# Designing a minibinder against L-rhamnose mutarotase

The target is a bacterial L-rhamnose mutarotase: MKRYCLALDLHDNPELVAQYEHWHKPENFRPEIKQSILEAGITNMEIYRFGTRLFMIMDTDDNFSFERKAAMDAANPQVQDWENFVWQFQKPVPGAKAGEKWTLMDNIFKL

The starting binder is: SNADEAENAELTDIAKAMIGANTERLKVSSNGDVREFIEDSITLLLRAIKERDYDEIRRLLAAQA

This is the structural model for those sequences.
């Protein structure tokens, strides 16, 4: 099992923040997007919000790779529709490199 | 090595697929900020392919999570 932690911001607009959270409630989350996440080898995904900062924990099986997920997503119009839809809520964190939406975080300490 | 060349060829093929997907997204996207992000992603992927910068290709592919 592998763990990745990622950061992203939301635009500072309470209505947009509320809409982002609405679409991530289990009863509102698109089942085809859940399917695509599980098929990529992601076994657990949690998103936390503090103000306009998001923190994602992503647990994967040992066969997961970001490259394989990128290939699957590129071939899946339902994923492309979802990514296009949620972009209105999202912005890169300060210090993100060009082309980054979710930014991978460094693990700086493990007990 | 042959394994490294095969991996790099696969990364290039995935990057090209992502450019294709992003090109199709531009056809249906009307939001200016979304269009700019997609155009930047295409530009960065094309440059990384031309320069054979495989670390940059990996970074850009992971950025689409």
């Amino acid at each position: 099992m592998k763990r990745y932690c990622l950061a992203l911001d939301l635009h500072d607009n309470p209505e947009l923040v509320a809409q982002y959270e609405h679409w991530h409630k289990p009863e509102n989350f698109r089942p085809e997007i859940k399917q695509s996440i599980l098929e990529a080898g992601i076994t657990n995904m949690e998103i936390y919000r503090f103000g306009t900062r998001l923190f994602m924990i992503m647990d994967t099986d040992d066969n997961f790779s970001f490259e394989r997920k990128a290939a699957m997503d590129a071939a899946n119009p339902q994923v492309q529709d979802w990514e296009n839809f949620v972009w209105q809520f999202q912005k890169p964190v300060p210090g993100a490199k060009a082309g980054e939406k979710w930014t991978l975080m460094d693990n700086i300490f493990k007990l | 090595s042959n394994a490294d060349e095969a991996e790099n060829a696969e990364l290039t093929d995935i990057a090209k697929a992502m450019i294709g997907a992003n090109t199709e997204r531009l056809k249906v996207s009307s939001n200016g900020d979304v269009r700019e992000f997609i155009e930047d992603s295409i530009t960065l992927l094309l440059r990384a392919i031309k320069e054979r910068d495989y670390d940059e290709i990996r970074r850009l592919l992971a950025a689409q999570a």

Every structure and binding outcome here comes from computation, and none has been measured.

## The binder's first and third helices

Round 1 changes R to M at position 58, in the binder's third helix. For this variant, the predicted binding affinity declines. Neither it nor the starting binder can be placed reliably on the target, so contacts cannot explain the result. The start remains the parent sequence, the best design so far and the one that receives the next edit.

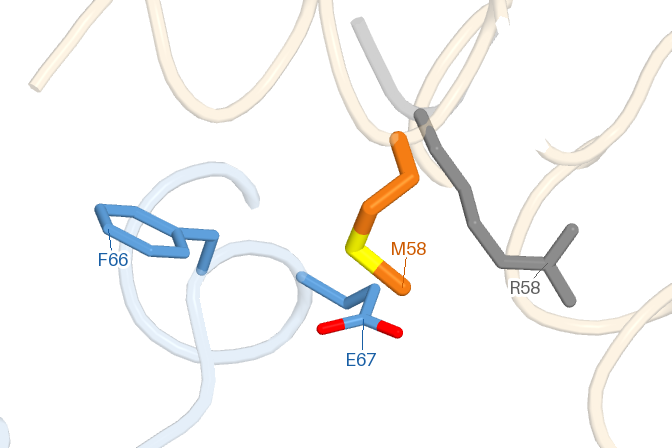
R to M at position 58 beside target F66 and E67, with the old side chain gray, the new one orange and target residues blue. Throughout, dashed lines are the polar contacts of just the one model drawn; some don't hold up in repeat predictions, and the text doesn't count them.

Round 2 changes I to L at position 14, in the first helix. In this variant, modelled recognition of the target is poorer than in the parent sequence, and I14 stays. The edit only moves the branch point of a hydrophobic side chain, and with both placements uncertain, the cause is unclear.

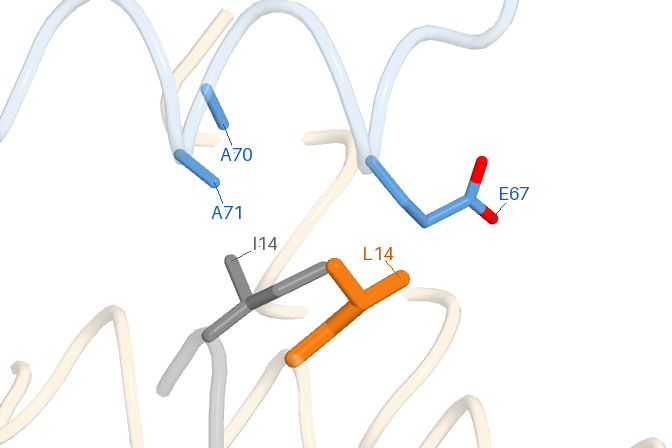
I to L at position 14, with target E67, A70 and A71.

In round 3, M to V at position 18 is expected to render the binder more potent at binding the target. The binder now takes up a defined position, with V18 in its first helix resting against the target's A70. A compact side chain plausibly lets the helix approach this small alanine more closely than a long methionine does. The edit is carried forward.

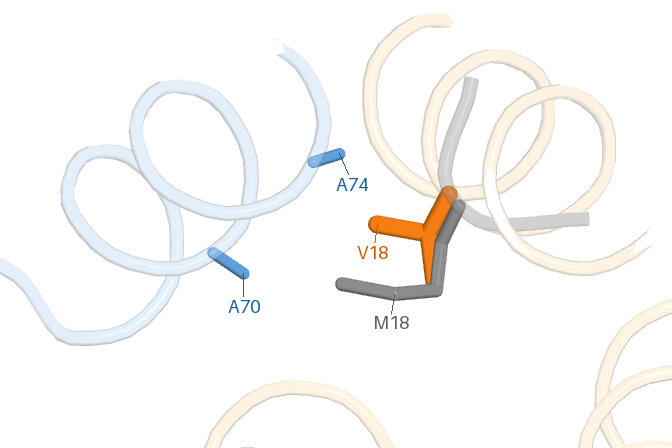
M to V at position 18, with target A70 and A74.

## Across the target's helices and loops

Round 4 changes D to M at position 33, in the second helix. The predicted affinity holds steady. Binder D33 grazes the target's W87, whereas methionine grazes its H11, and binder F37 gains contact with target E100. Position 33 seems to trade one marginal contact for another, and the parent sequence is retained.

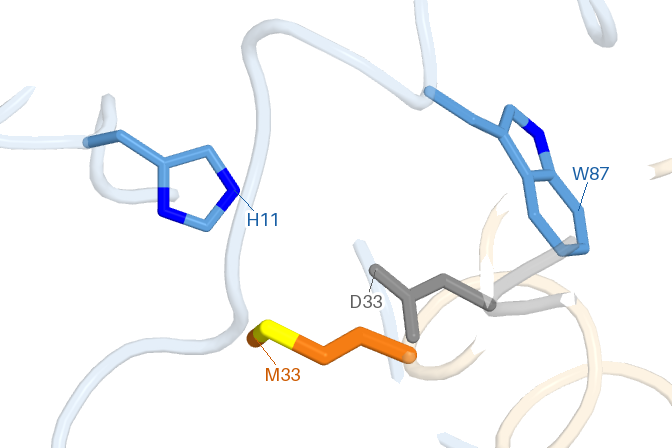
D to M at position 33, with target H11 and W87.

Round 5 changes R to V at position 59, in the third helix. Computed recognition is poorer than in the parent sequence. Binder R59 lies against the target's K97 despite their like charges, hydrogen bonds to the backbone of target A98 and forms a salt bridge with target E100. Valine has neither the reach nor the polar groups for this, which probably explains why the binder's placement becomes uncertain. R59 stays.

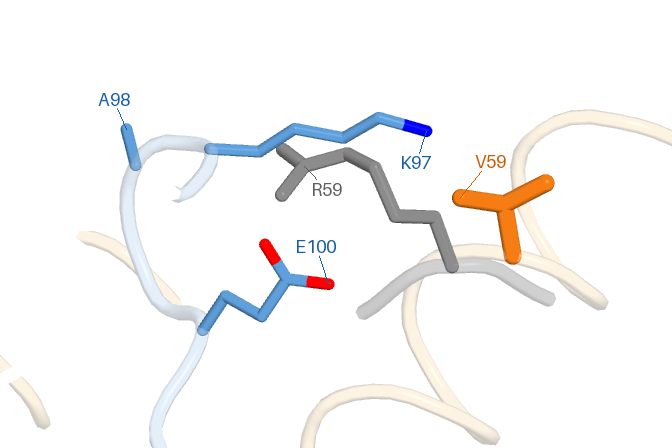
R to V at position 59, with target K97, A98 and E100.

Round 6 combines A to M at position 17 with L to E at position 60. The pair is predicted to make the binder less potent at binding, and is dropped. In the parent sequence, A17 lightly touches target A74, and L60 skims target A98 and G99; the variant has no dependable placement. A charge replacing leucine could disturb the binder's own packing, but neither edit is tested alone.

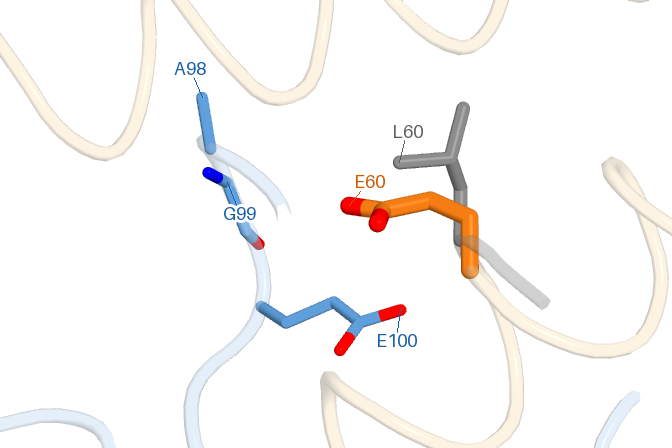
L to E at position 60, with target A98, G99 and E100.

Round 7 pairs A to M at position 17 with A to E at position 63. The modelled affinity is about unchanged. Binder M17 meets target A71, while E63 makes a backbone hydrogen bond with target K101 but brings its negative charge near target E100. Binder R25 exchanges contact with target Q80 for a salt bridge with E83, and binder F37 reaches target E100. Gains and costs may cancel, and neither edit is kept.

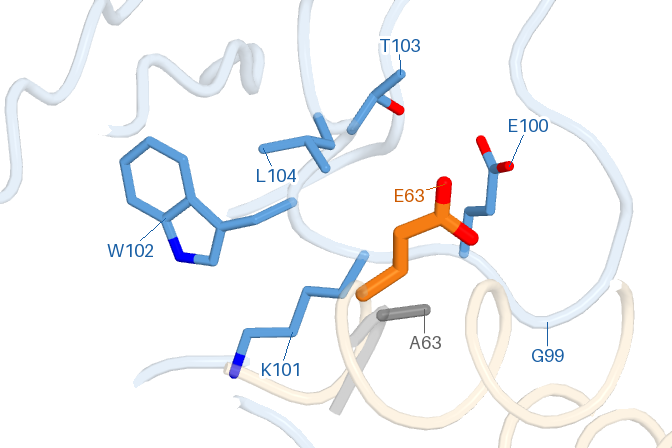
A to E at position 63, with target residues G99 through L104.

Round 8 changes V to I at position 18. Predicted recognition falls below that of the parent sequence. Valine sits against target A70, but with isoleucine the binder can no longer be positioned with confidence. Both isoleucine and methionine are larger than valine and fare worse, suggesting that space here is tight. V18 stays.

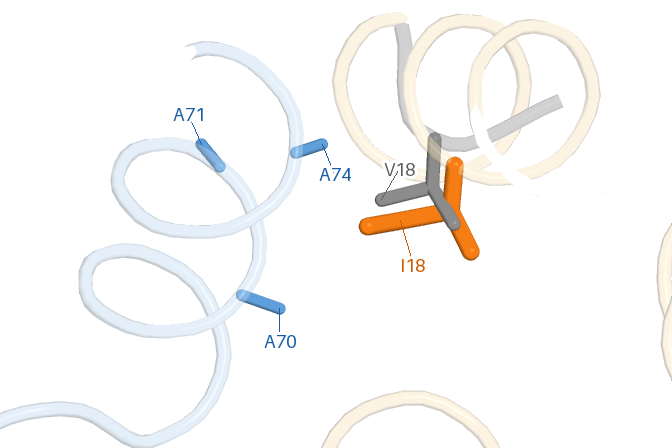
V to I at position 18, with target A70, A71 and A74.

## The second helix and the target's W87

In round 9, V to E at position 34 is expected to render the binder far more potent at binding than the parent sequence. Like valine, glutamate lies against target W87, and it also hydrogen bonds to target N84. Its methylene groups can cover the tryptophan ring while its carboxylate reaches the asparagine amide, a likely reason for the gain. Binder F37 and D40 also pick up contacts with target E100 and A98, respectively. E34 joins the parent sequence.

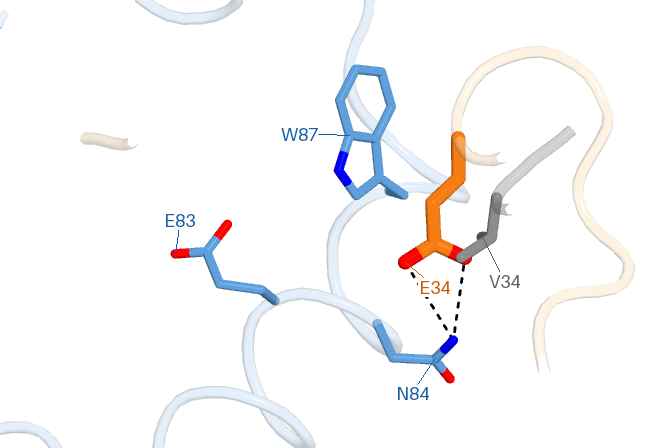
V to E at position 34, with target E83, N84 and W87.

Round 10 changes F to E at position 37. For this variant, the computed affinity declines sharply. Binder F37 nestles among the target's W87, G99, E100 and K101. Glutamate still touches W87, hydrogen bonds to it and forms a salt bridge with K101, but gives up G99 and E100, while binder D40 leaves target A98. The new polar bonds, including others from binder R25 and R59, apparently cannot replace the ring's broad packing. F37 stays.

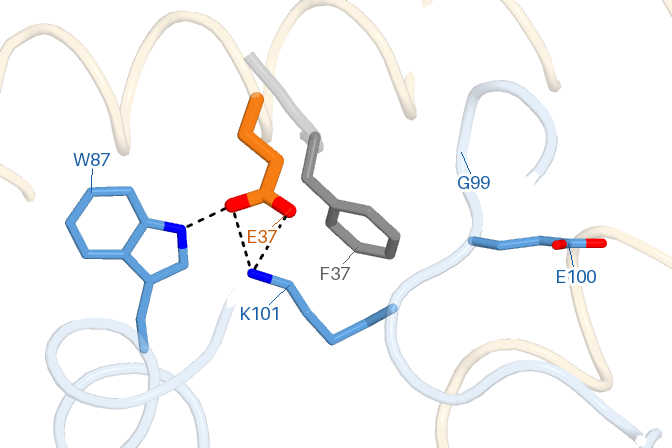
F to E at position 37, with target W87, G99, E100 and K101.

## The target's A98 loop and nearby helices

Round 11 changes A to G at position 63, at the end of the third helix. Modelled recognition is improved over the parent sequence. Alanine leans on target E100, whereas glycine makes a backbone hydrogen bond with target K101. Binder R58 gains a salt bridge with target E67, and R59 recovers the bond to target A98 that it lost in round 9. Glutamate made the same K101 bond in round 7, so glycine's advantage may be allowing it without repelling E100. G63 is carried forward.

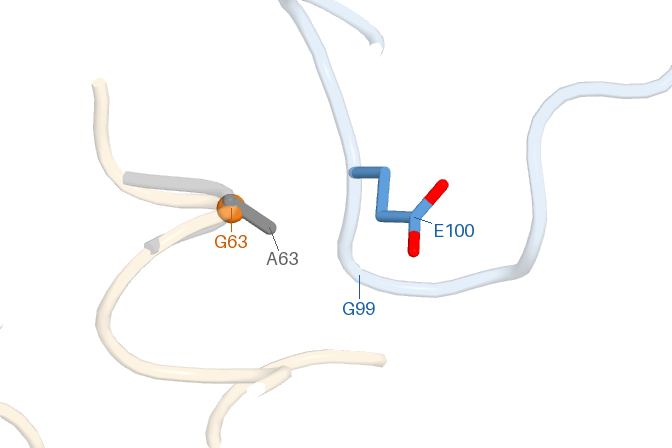
A to G at position 63, with target G99 and E100.

In round 12, L to Y at position 44, in the second helix, is predicted to leave the binder less potent at binding. Both side chains contact target A98, but the hydrogen bond from binder E34 to target N84 disappears. The bulkier ring may shift the helix enough to break this distant bond. L44 stays.

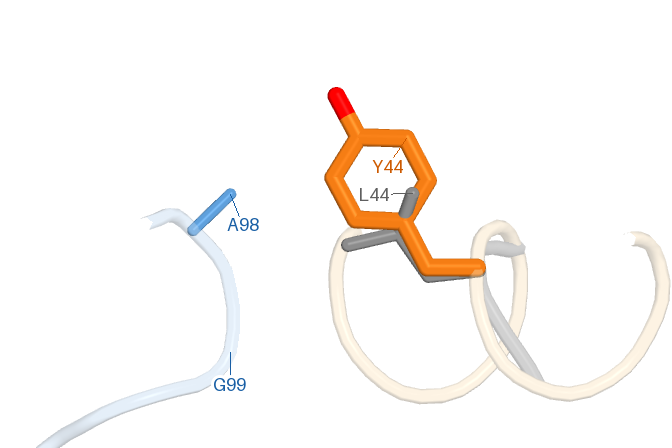
L to Y at position 44, with target A98 and G99.

Round 13 changes L to K at position 61, in the third helix. The predicted affinity declines, and L61 is retained. Lysine keeps leucine's contacts with target E67 and A70 and adds F66, while binder L60 settles against target G99. These contacts do not explain the decline, though partly burying a charge without a salt bridge could be costly.

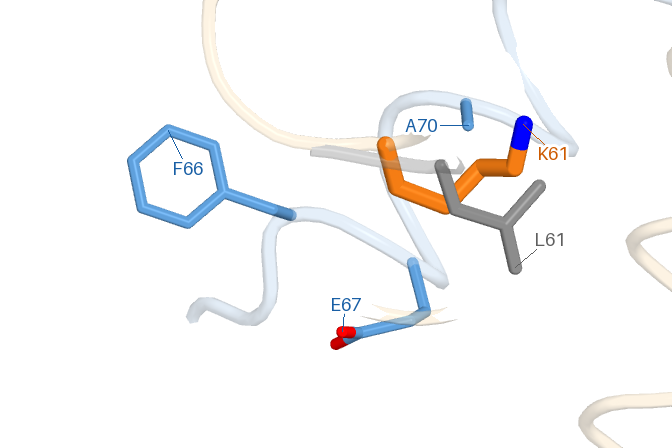
L to K at position 61, with target F66, E67 and A70.

Round 14 changes F to A at position 37. Computed recognition is far poorer than in the parent sequence, so F37 stays. Alanine reaches target W87 but loses G99, E100 and K101. Binder D33 also loses contact with W87, and E34 loses its bond to target N84. Since both a charged and a small nonpolar replacement do badly, the aromatic ring's bulk and shape seem to be what matters.

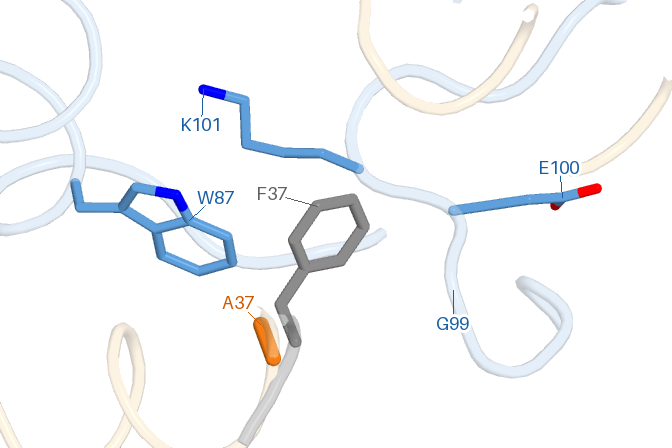
F to A at position 37, with target W87, G99, E100 and K101.

## The binder's helices and C-terminal tail

In round 15, K to R at position 16 is expected to leave the binder about as potent at binding as the parent sequence. Neither side chain makes lasting contact with the target from this first-helix position, and both are positive, which fits the unchanged outcome. The edit is not kept.

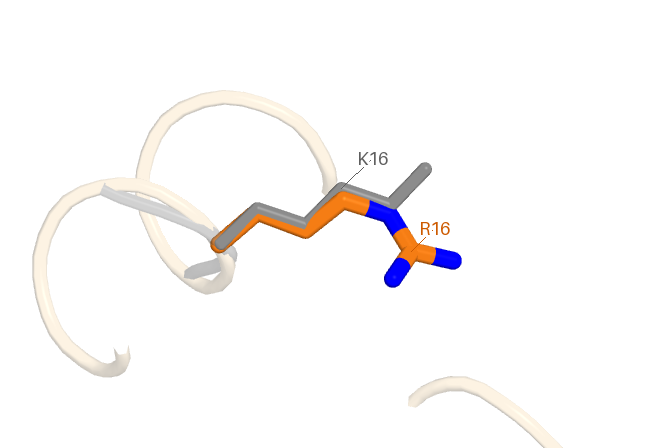
K to R at position 16, with no target residue near enough to draw.

Round 16 changes L to N at position 44. The modelled affinity declines steeply, and L44 remains. Asparagine replaces leucine's packing against target A98 with a hydrogen bond to its backbone. Binder R25 gains a bond to target N84, but E34 loses its own, and binder D33 parts from target W87. Taken with the tyrosine result, this suggests that a medium-sized hydrophobic side chain keeps the second helix seated.

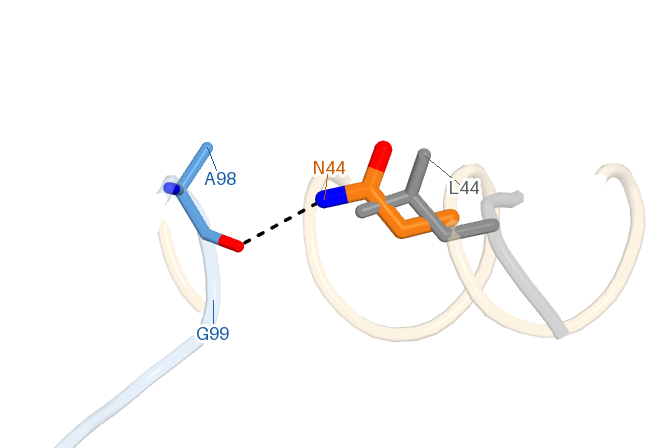
L to N at position 44, with target A98 and G99.

Round 17 combines E to R at position 24 with A to Q at position 65. Predicted recognition is improved over the parent sequence, and both edits are kept. Binder E24 has no persistent partner on the target, and R24 only brushes its A74. In the tail, A65 skims target F66, K101 and W102, whereas Q65 hydrogen bonds to target K69, lies against W102 and pairs with its backbone. The salt bridge from binder R58 to target E67 is lost. The tail's new contacts could account for the gain, but the edits' contributions cannot be separated.

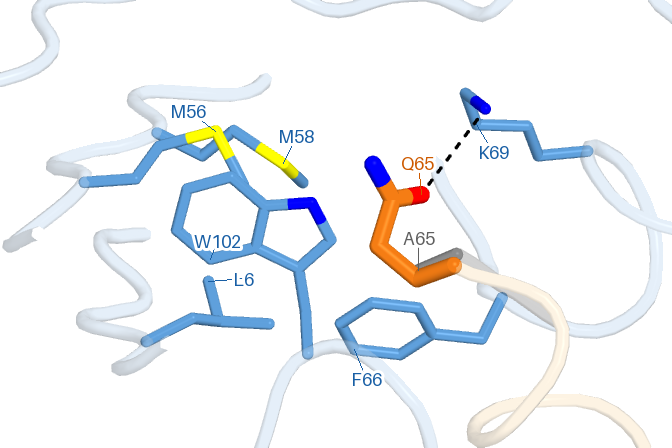
A to Q at position 65, with target residues including F66, K69 and W102.

## The interface as a whole

The round 17 variant is the best overall and is predicted to bind far better than the start. It carries V18, R24, E34, G63 and Q65.

Its sequence is: SNADEAENAELTDIAKAVIGANTRRLKVSSNGDEREFIEDSITLLLRAIKERDYDEIRRLLAGQQ

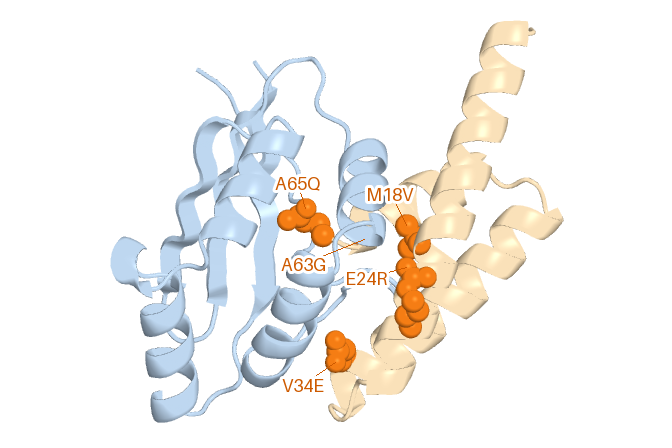
The whole final complex, with the target pale blue, the binder pale orange and side chains that differ from the start as orange spheres.

Against the target helix spanning F66 to A74, the predictions favor nonpolar binder side chains: a compact valine at position 18, isoleucine at 14 and leucine at 61. Binder L11, A21 and A62 also line this surface, though no round tests them.

Around the target's N84 and W87, they favor glutamate at binder position 34, for both packing and hydrogen bonding, and phenylalanine at 37, which bridges to the target loop. Along that loop, from K97 to W102, they favor leucine at binder position 44, a long, positive arginine at 59 and glycine at 63 for backbone pairing. Glutamine at 65 extends the pairing, though it is favored only as tested, together with R24.

The predictions argue against enlarging position 18, putting lysine at 61, shortening R59 to valine and, above all, giving up the hydrophobic fit of F37 or L44. At those last two positions, new polar bonds do not make up for the packing that is lost.